# Sequence changes in a minibinder against Cas2

The target was the CRISPR-associated endonuclease Cas2 from Coriobacteriia.

Target sequence: MGVLRKSERSFGRTLGPSPSENKFYILVMFDIASRRKYTLLVRLLKRYSHRIQNSVFEGHLKPADIKMLLDEVEKLMRSERYFDPNDKVRIYKISGGCRAIIFGECETSDDDLSSDIFI

Starting binder sequence: GNVVEEEYSAEKLERAAREFVELLRKNFGDPEGLEVLERNPDLAKRAVLLAFALYEQMKRKGLSEKDIKEAMRMLKEYIRRAARQQ

Predicted complex (target, then binder):
């Protein structure tokens, strides 16, 4: 479809988006064993995004808000009080491609994205 | 804990999304949901990333038939909900 690129008359628009104000879709998925930590993570995620399913959140955020979200998630995941080696939070930052930020225990996957999709 | 970052190019993600939609065409059993994905490339990208994450969770727990069915149900609901928000 041809709607991805639109002709814009941006001359004179001083409030147009800058690179630092462009928004990215994020997709957050998590697996948290502790009910307390789960509740804290859900409250945190609700400040930035909307719940799609029990352990899936989606948002559309500026880079600064994404950085704050990542910092807060990292702080929770590194908390000695709530630490669990089996907990995982996966965050996709989506544009043309994507960047995945994964907090928690990482096992090396021997697959790339396209070869891992088996349903 | 560990923090891992991975990067996927636009072309790789677009290819993965197209392959995912074709895979669903054979097995999805939801023509309306499939049509939504076909009309919405950005949604298809999000759907394949969700499917990948669900698959990784199932690998950690063993790939039971029950978990696979639940993942499919979650994916279908995600697609329908996302379509209503478009």
């Amino acid at each position: 479809m041809g709607v991805l690129r639109k002709s814009e008359r941006s001359f004179g628009r001083t409030l147009g988006p800058s690179p630092s104000e462009n928004k990215f879709y994020i997709l957050v998925m998590f697996d948290i064993a502790s009910r307390r930590k789960y509740t804290l993570l859900v409250r945190l995620l609700k400040r930035y995004s909307h719940r799609i399913q029990n352990s899936v959140f989606e948002g559309h955020l500026k880079p600064a808000d994404i950085k704050m979200l990542l910092d807060e998630v990292e702080k929770l995941m590194r908390s000695e009080r709530y630490f669990d080696p089996n907990d995982k939070v996966r965050i996709y930052k989506i544009s043309g491609g994507c960047r995945a930020i994964i907090f928690g225990e990482c096992e090396t996957s021997d697959d790339d994205l396209s070869s891992d999709i088996f349903i | 804990g560990n923090v891992v970052e991975e990067e996927y190019s636009a072309e790789k993600l677009e290819r993965a999304a197209r392959e995912f939609v074709e895979l669903l065409r054979k097995n999805f059993g939801d023509p309306e949901g499939l049509e939504v994905l076909e009309r919405n490339p950005d949604l298809a990208k999000r759907a394949v990333l969700l499917a990948f994450a669900l698959y990784e969770q199932m690998k950690r727990k063993g790939l039971s038939e029950k978990d696979i069915k639940e993942a499919m149900r979650m994916l279908k609901e995600y697609i329908r909900r996302a379509a209503r928000q478009q």

All structures and outcomes described here were inferred from computational predictions, and none was measured.

## Lys45→Met and Arg60→Phe

The starting design served as the first template. In its third helix, Lys45 and Arg60 hydrogen-bonded to the target backbone at Gly96 and Asn86, respectively. Changing them to Met and Phe made the modelled interaction far weaker, and the variant was dropped. It could not be placed reliably on the target. Neither new side chain could donate those hydrogen bonds, which may explain the loss.

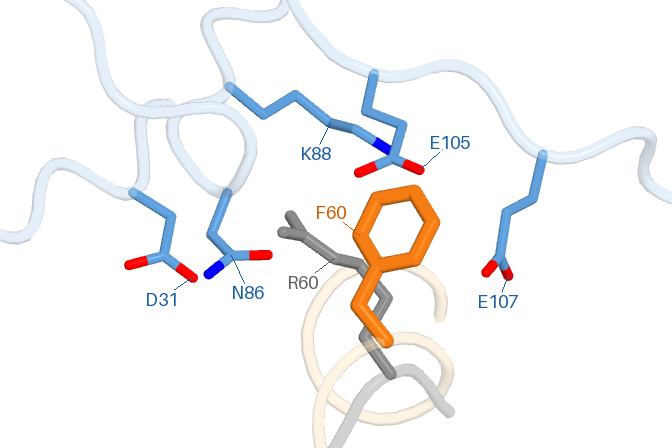
Arg60→Phe overlaid on the template's pose near target Asp31, Asn86 and Lys88, with the old side chain gray, the new one orange and target residues blue. These views use one predicted model apiece and draw its polar contacts as dashes; the discussion ignores those that don't recur across predictions.

## Asn2→Thr and Leu13→Arg

Binder Asn2 paired its backbone with target Gly104, while Leu13, in the first helix, rested against target Gly97 and Cys98. The calculation strongly disfavored the Thr and Arg replacements, so the template stood. No dependable binding mode emerged. Since threonine could offer the same backbone bond, the likelier cause was a long, charged arginine in a snug nonpolar contact.

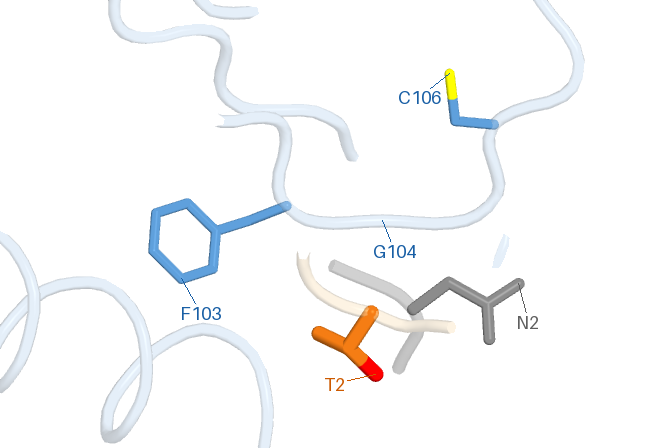
Asn2→Thr beside target Phe103, Gly104 and Cys106.

## Phe20→Leu and Glu77→Phe

In the binder's first helix, Phe20 lay against target Ile117; Glu77, in the fourth, had no consistent partner. Leu and Phe at these positions were predicted to diminish binding and were not kept. Leu20 met target Phe118 instead, and binder Phe52 lost contact with target Asp116. The smaller side chain may have seated the target's C-terminal tail less well.

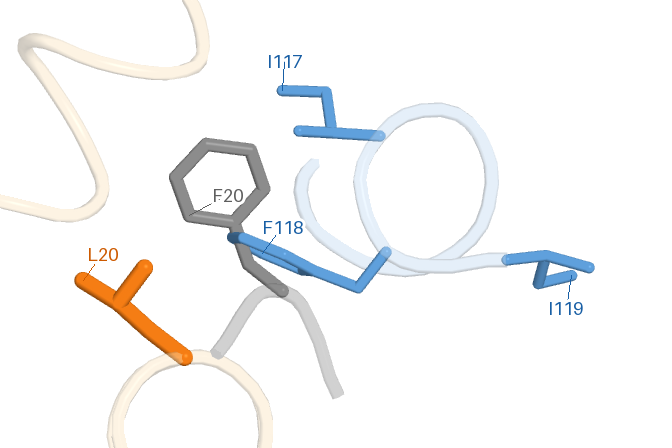
Phe20→Leu with target Ile117, Phe118 and Ile119.

## Phe20→Met, Arg46→Trp and Ala53→Val

This variant altered three packing residues of the binder: Phe20 against target Ile117, Arg46 against target Tyr25 and Ile94, and Ala53 against target Met29. The modelled interaction became much weaker, leaving the template in place. Without a trustworthy complex, the cause stayed uncertain, though a broad indole or a branched valine could have crowded the third helix against the target's sheet.

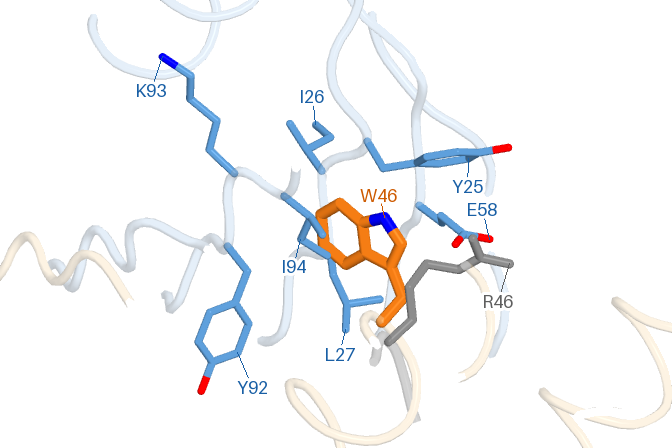
Arg46→Trp overlaid on the template's pose near target Tyr25, Glu58 and Ile94.

## Leu23→Val and Leu49→Trp

Binder Leu23 touched target Ile117, and Leu49, in the third helix, nestled among target Tyr92, Ile94 and Cys98. Shrinking the first to Val and enlarging the second to Trp sharply diminished predicted binding, and both were discarded. The binder's placement became uncertain. Tryptophan was plausibly too large for that hollow, although the valine may have contributed.

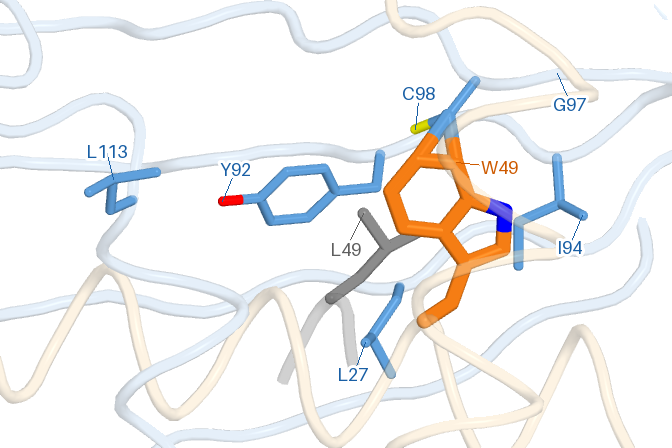
Leu49→Trp among target Tyr92, Ile94 and Cys98.

## Glu19→Lys and Gln57→Arg

Two basic residues replaced binder Glu19 and Gln57, which only grazed target Ser114 and Phe30, respectively. The modelled interaction grew far stronger, and this variant became the template. Arg57 reached from the third helix to lie against target Met29 and Asp31, whereas Lys19 had no steady partner. Arginine therefore seemed the main contributor, its long stem suiting methionine and its charge suiting aspartate, though the changes were not tested separately.

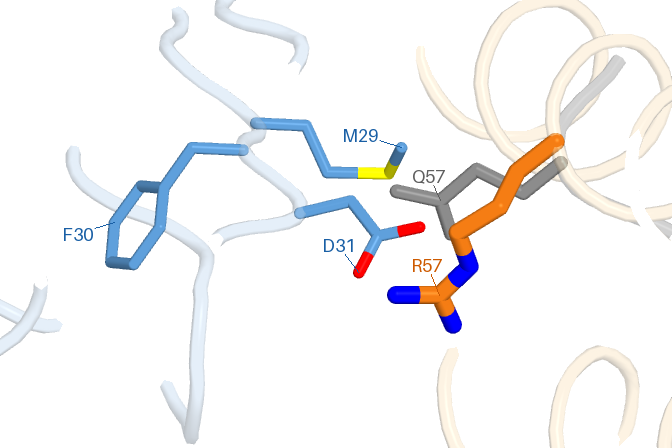
Gln57→Arg next to target Met29, Phe30 and Asp31.

## Arg57→Gln and Arg60→Ser

In the new template, Arg57 covered target Met29 and Asp31, while Arg60 formed a salt bridge with that aspartate and leaned on target Lys88. Exchanging them for Gln and Ser was disfavored by the calculation, so both arginines stayed. Gln57 merely brushed the target, and Ser60 held no lasting contact. The patch around target Asp31 apparently called for reach and positive charge.

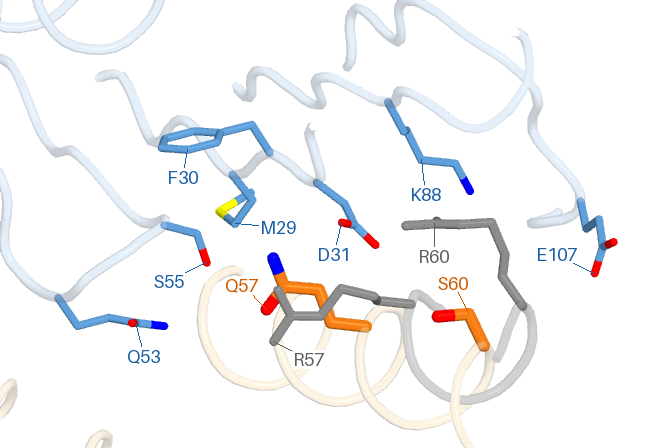
Arg57→Gln and Arg60→Ser near target Met29, Asp31 and Lys88.

## Glu7→Arg, Glu56→Asp and Met74→Lys

Glu7, in the binder's strand, formed a salt bridge with target Arg99. Binder Glu56 sat near the acidic target residues Glu107 and Asp111, and Met74 contacted target Gln53. Predicted binding fell steeply with the three changes, and none was kept. Asp56 gained salt bridges to target Lys88 and Arg90, and Lys74 still touched target Gln53, but Arg7 now faced a like charge in Arg99. That repulsion, with the lost contact between binder Arg57 and target Asp31, may have outweighed the gains.

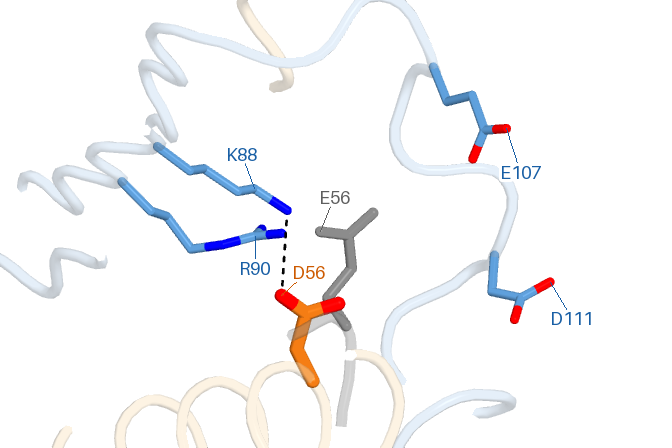
Glu56→Asp with target Lys88, Arg90, Glu107 and Asp111.

## Glu6→Gln, Leu13→Phe and Lys59→Glu

Binder Glu6 made a backbone hydrogen bond with target Ala100, Leu13 sat on target Gly97 and Cys98, and Lys59 skimmed target Asp110. This variant was heavily disfavored by the calculation and set aside. Gln6 kept the backbone bond. Phe13 additionally reached target Ile94, but binder Lys45 lost its bond to target Gly96. The ring may have shifted the local fit, and Glu59 may have been repelled by the target's acidic tail.

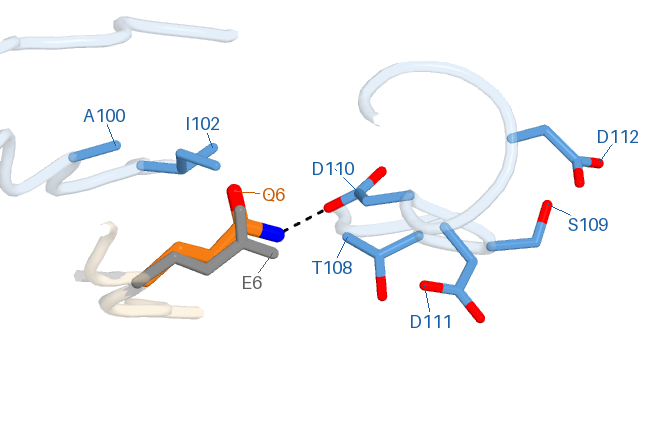
Glu6→Gln near target Ala100, Ile102 and Ser109.

## Val48→Phe and Arg57→Met

Both changes fell in the binder's third helix, where Val48 touched target Phe118 and Arg57 lay on target Met29 and Asp31. The modelled interaction weakened, and the template was retained. Phe48 met target Leu113 instead. Met57 preserved the packing and added target Phe30, yet binder Arg60 lost its salt bridge to target Asp31. Packing alone seemed a poor substitute for charge here, although Phe48 could also have been responsible.

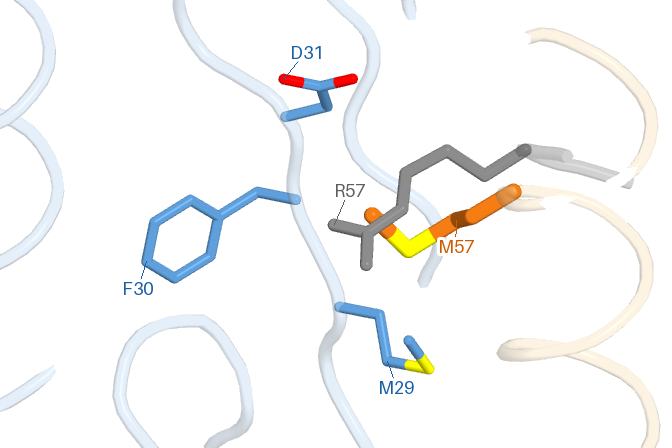
Arg57→Met against target Met29, Phe30 and Asp31.

## Val4→Thr and Leu49→Glu

Binder Val4 engaged target Ile102 through both backbone pairing and packing, and Leu49 occupied the hollow at target Tyr92, Ile94 and Cys98. Making both polar was predicted to diminish binding greatly, and the variant was abandoned. No convincing arrangement of the complex remained. Burying a carboxylate at position 49 was probably the larger penalty.

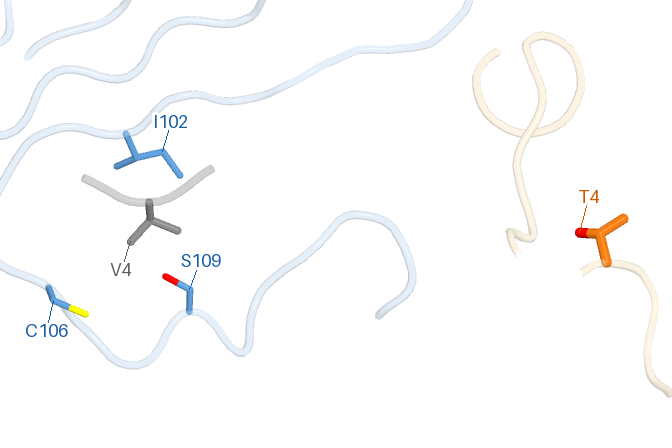
Val4→Thr overlaid on the template's pose near target Ile102, Cys106 and Ser109.

## Tyr8→Trp and Leu23→Gln

Tyr8, in the binder's strand, paired its backbone with target Cys98 and rested on that residue and Leu113. Binder Leu23 by now touched target Phe118. The calculation favored the Trp and Gln replacements, and both entered the template. Trp8 kept the bond and packing at target Cys98, Gln23 only grazed target Ile117, and binder Met72 gained contact with target Ile119. The tail may have settled differently, but the contacts did not clearly explain the gain.

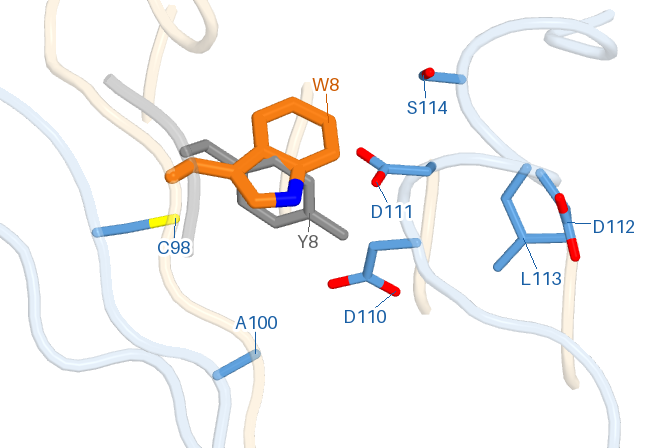
Tyr8→Trp beside target Cys98, Ala100 and Leu113.

## Leu49→Ile, Leu50→Phe and Tyr78→Phe

Binder Leu49 still sat among target Tyr92, Ile94 and Cys98, with Leu50 on target Val56. Binder Tyr78 touched target Ile52 and hydrogen-bonded to target Glu58. Together the changes strengthened the modelled interaction, giving a new template.

Ile49 kept its packing partners and added target Leu113, while Phe50 spread across target Leu27, Met29 and Val56. Phe78 stayed on target Ile52 without the hydrogen bond. Fuller coverage of the sheet's hydrophobic face was the likely benefit, though no single change could be credited.

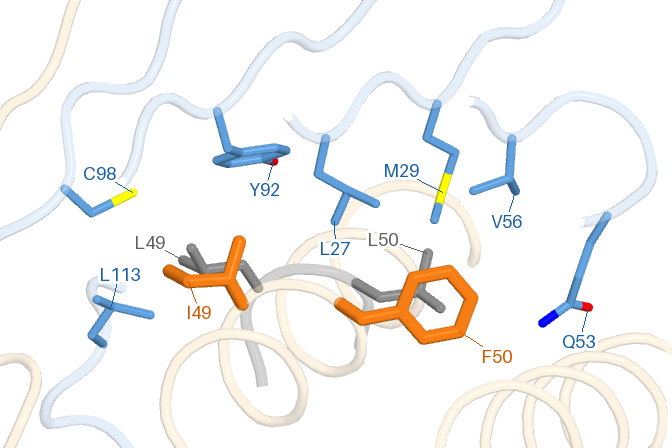
Leu49→Ile and Leu50→Phe with target Leu27, Met29, Val56, Tyr92 and Leu113.

## Asn2→Arg and Lys59→Arg

Arginine replaced binder Asn2, which paired with the backbone of target Gly104, and Lys59, now in a salt bridge with target Asp111. Predicted binding was essentially unchanged, so the template stood. Both interactions survived, and Arg2 added contact with target Glu105. Presumably the backbone mattered most at position 2, and either basic residue served at 59.

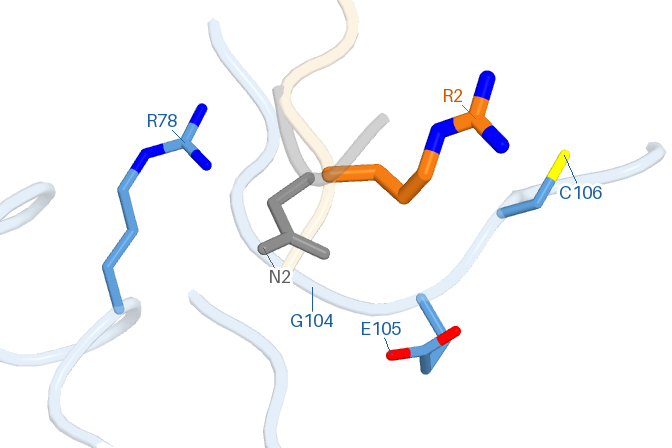
Asn2→Arg near target Gly104, Glu105 and Cys106.

## Glu7→Trp and Glu77→Asn

In this template, Glu7 made only glancing contact with target Cys98 and Arg99, and Glu77 rested on target Gln53. The calculation was about indifferent to Trp and Asn here, and neither was adopted. Trp7 hardly engaged the target. Asn77 hydrogen-bonded to target Gln53, but binder Arg81 lost its links to target His50 and Glu58, so gains and losses may have cancelled.

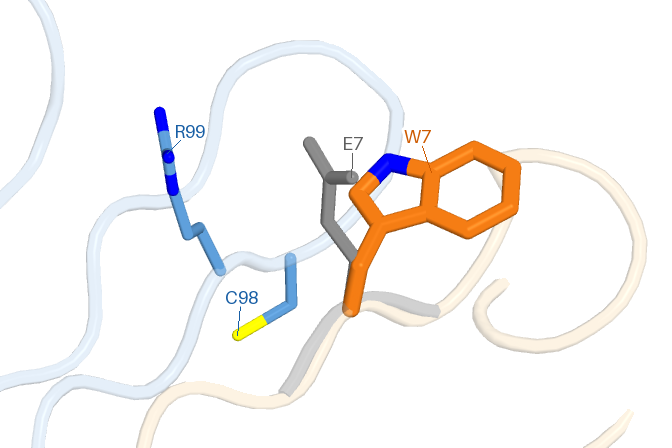
Glu7→Trp beside target Cys98 and Arg99.

## Glu5→Val, Lys59→Arg and Ile68→Arg

Binder Glu5 formed a salt bridge with target Arg99 and lay on target Ile101. Binder Lys59 paired with target Asp111, while Ile68, in the fourth helix, had no regular target contact. The modelled interaction was far weaker, and the variant was rejected. The binder adopted a different pose, with Val5 on target Leu70 and neither new arginine steadily engaged. Because Arg59 had been tolerated before, suspicion fell on the lost Glu5 salt bridge or on Arg68 disturbing the binder's own fold.

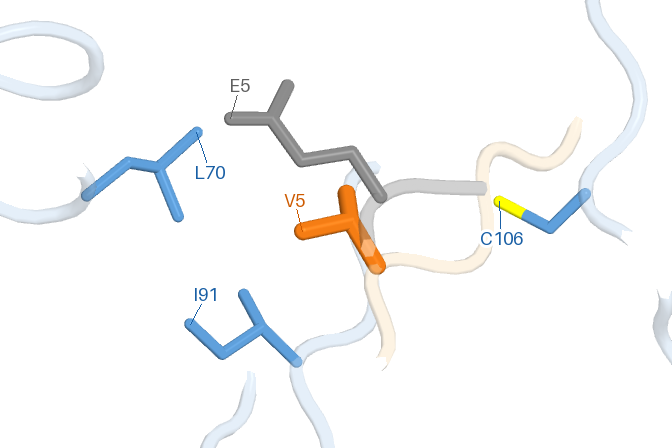
Glu5→Val near target Leu70, Ile91 and Cys106, with the template overlaid on the new pose.

## Glu6→Ile and Tyr55→Arg

Binder Glu6 paired with the backbone of target Ala100, and Tyr55, in the third helix, leaned on target Ile117. Introducing Ile and Arg left predicted binding about level, and the template was kept. Ile6 preserved the strand pairing, while Arg55 hydrogen-bonded to the backbone of target Asp116. The tail seemed to accept a polar contact in place of aromatic packing.

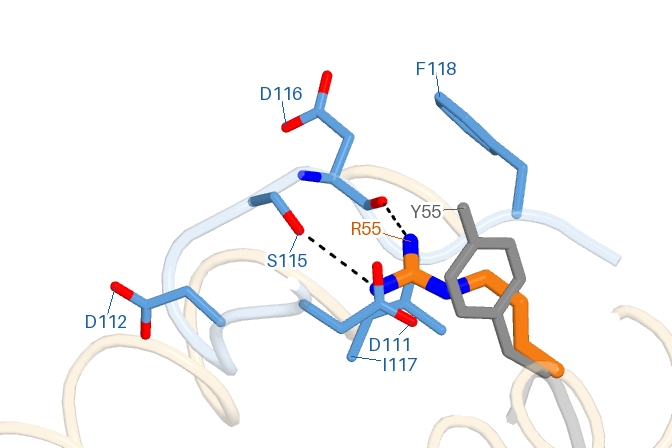
Tyr55→Arg with target Ser115, Asp116 and Ile117.

## Asn2→Arg, Phe52→His and Tyr55→Arg

Binder Phe52 lay among target Asp111, Asp112, Leu113 and Ile117, with Tyr55 also on that isoleucine and Asn2 paired with target Gly104. The modelled interaction held roughly steady, and the changes were not carried forward. Arg2 kept its backbone bond, His52 hydrogen-bonded to target Tyr92, and Arg55 reached the target backbone at Asp112 and Leu113. These bonds may have been offset by losses, including the salt bridge from binder Lys12 to target Asp112.

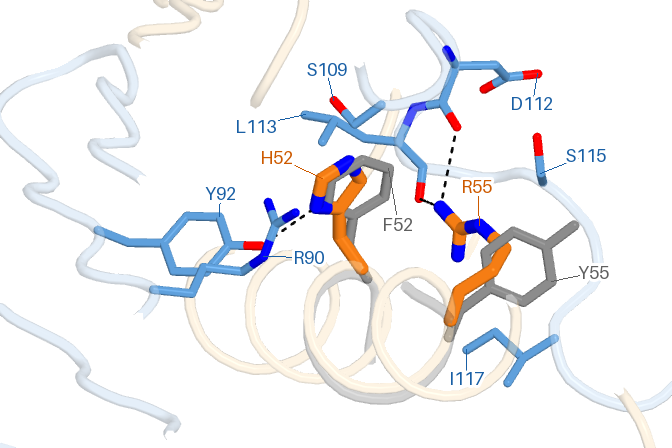
Phe52→His and Tyr55→Arg among target Tyr92, Asp112, Leu113 and Ile117.

## Asn27→His and Tyr55→Arg

Asn27, in the binder's first helix, had no stable target partner, while Tyr55 rested on target Ile117. The calculation showed no clear preference for the His and Arg variant, so the template remained. His27 touched target Phe118, and Arg55 formed a salt bridge with target Asp111 while contacting target Asp116 and Ile117. Extra contacts with the tail again brought little, perhaps because it was flexible.

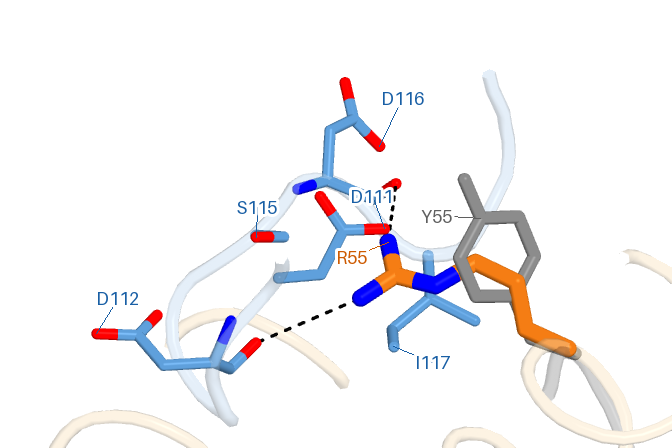
Tyr55→Arg near target Asp111, Asp116 and Ile117.

## The final design and what the predictions favor

The best design was the template established by Leu49→Ile, Leu50→Phe and Tyr78→Phe, which also carried Glu19→Lys, Gln57→Arg, Tyr8→Trp and Leu23→Gln. Its interface was confidently modelled, and its predicted binding was far stronger than at the start.

Final binder sequence: GNVVEEEWSAEKLERAARKFVEQLRKNFGDPEGLEVLERNPDLAKRAVIFAFALYERMKRKGLSEKDIKEAMRMLKEFIRRAARQQ

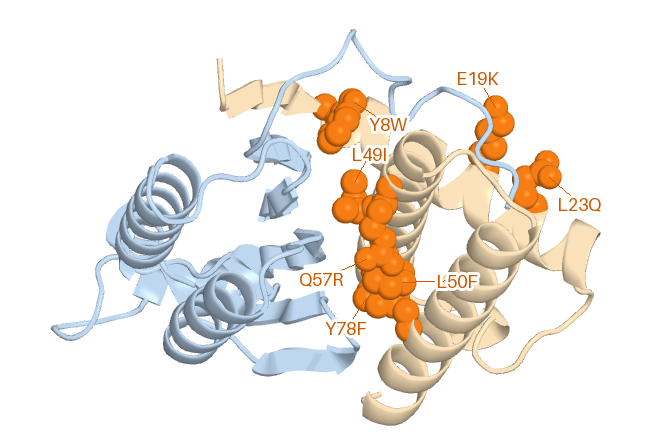
The final complex, with the target pale blue, the binder pale orange and side chains that differ from the start as orange spheres.

The predictions favor a binder whose N-terminal strand extends the target's sheet, with positions 2, 4, 6 and 8 pairing through their backbones with target Gly104, Ile102, Ala100 and Cys98. Side chains at 2 and 6 have some freedom. The favored arrangement also sets Glu5 opposite target Arg99 and a large aromatic residue at 8.

Against the sheet's face, they favor closely fitted hydrophobic residues: leucine at 13, a branched aliphatic at 49, phenylalanine at 50 and alanine at 53. Long basic side chains at 57 and 60 suit target Asp31. In the final model, binder Lys12, Lys19 and Lys59 pair with the tail's Asp112, Asp116 and Asp111, while positions 52 and 55 tolerate either aromatic packing or hydrogen bonding.

Since every variant combined changes, the cautions are inferences. The predictions argue against charge or extra bulk at 13 and 49, crowding at 46 and 53, and removing the charges at 5, 57 and 60. They favor a close hydrophobic fit on the sheet, edged with complementary charge, over additional contacts with the target's tail.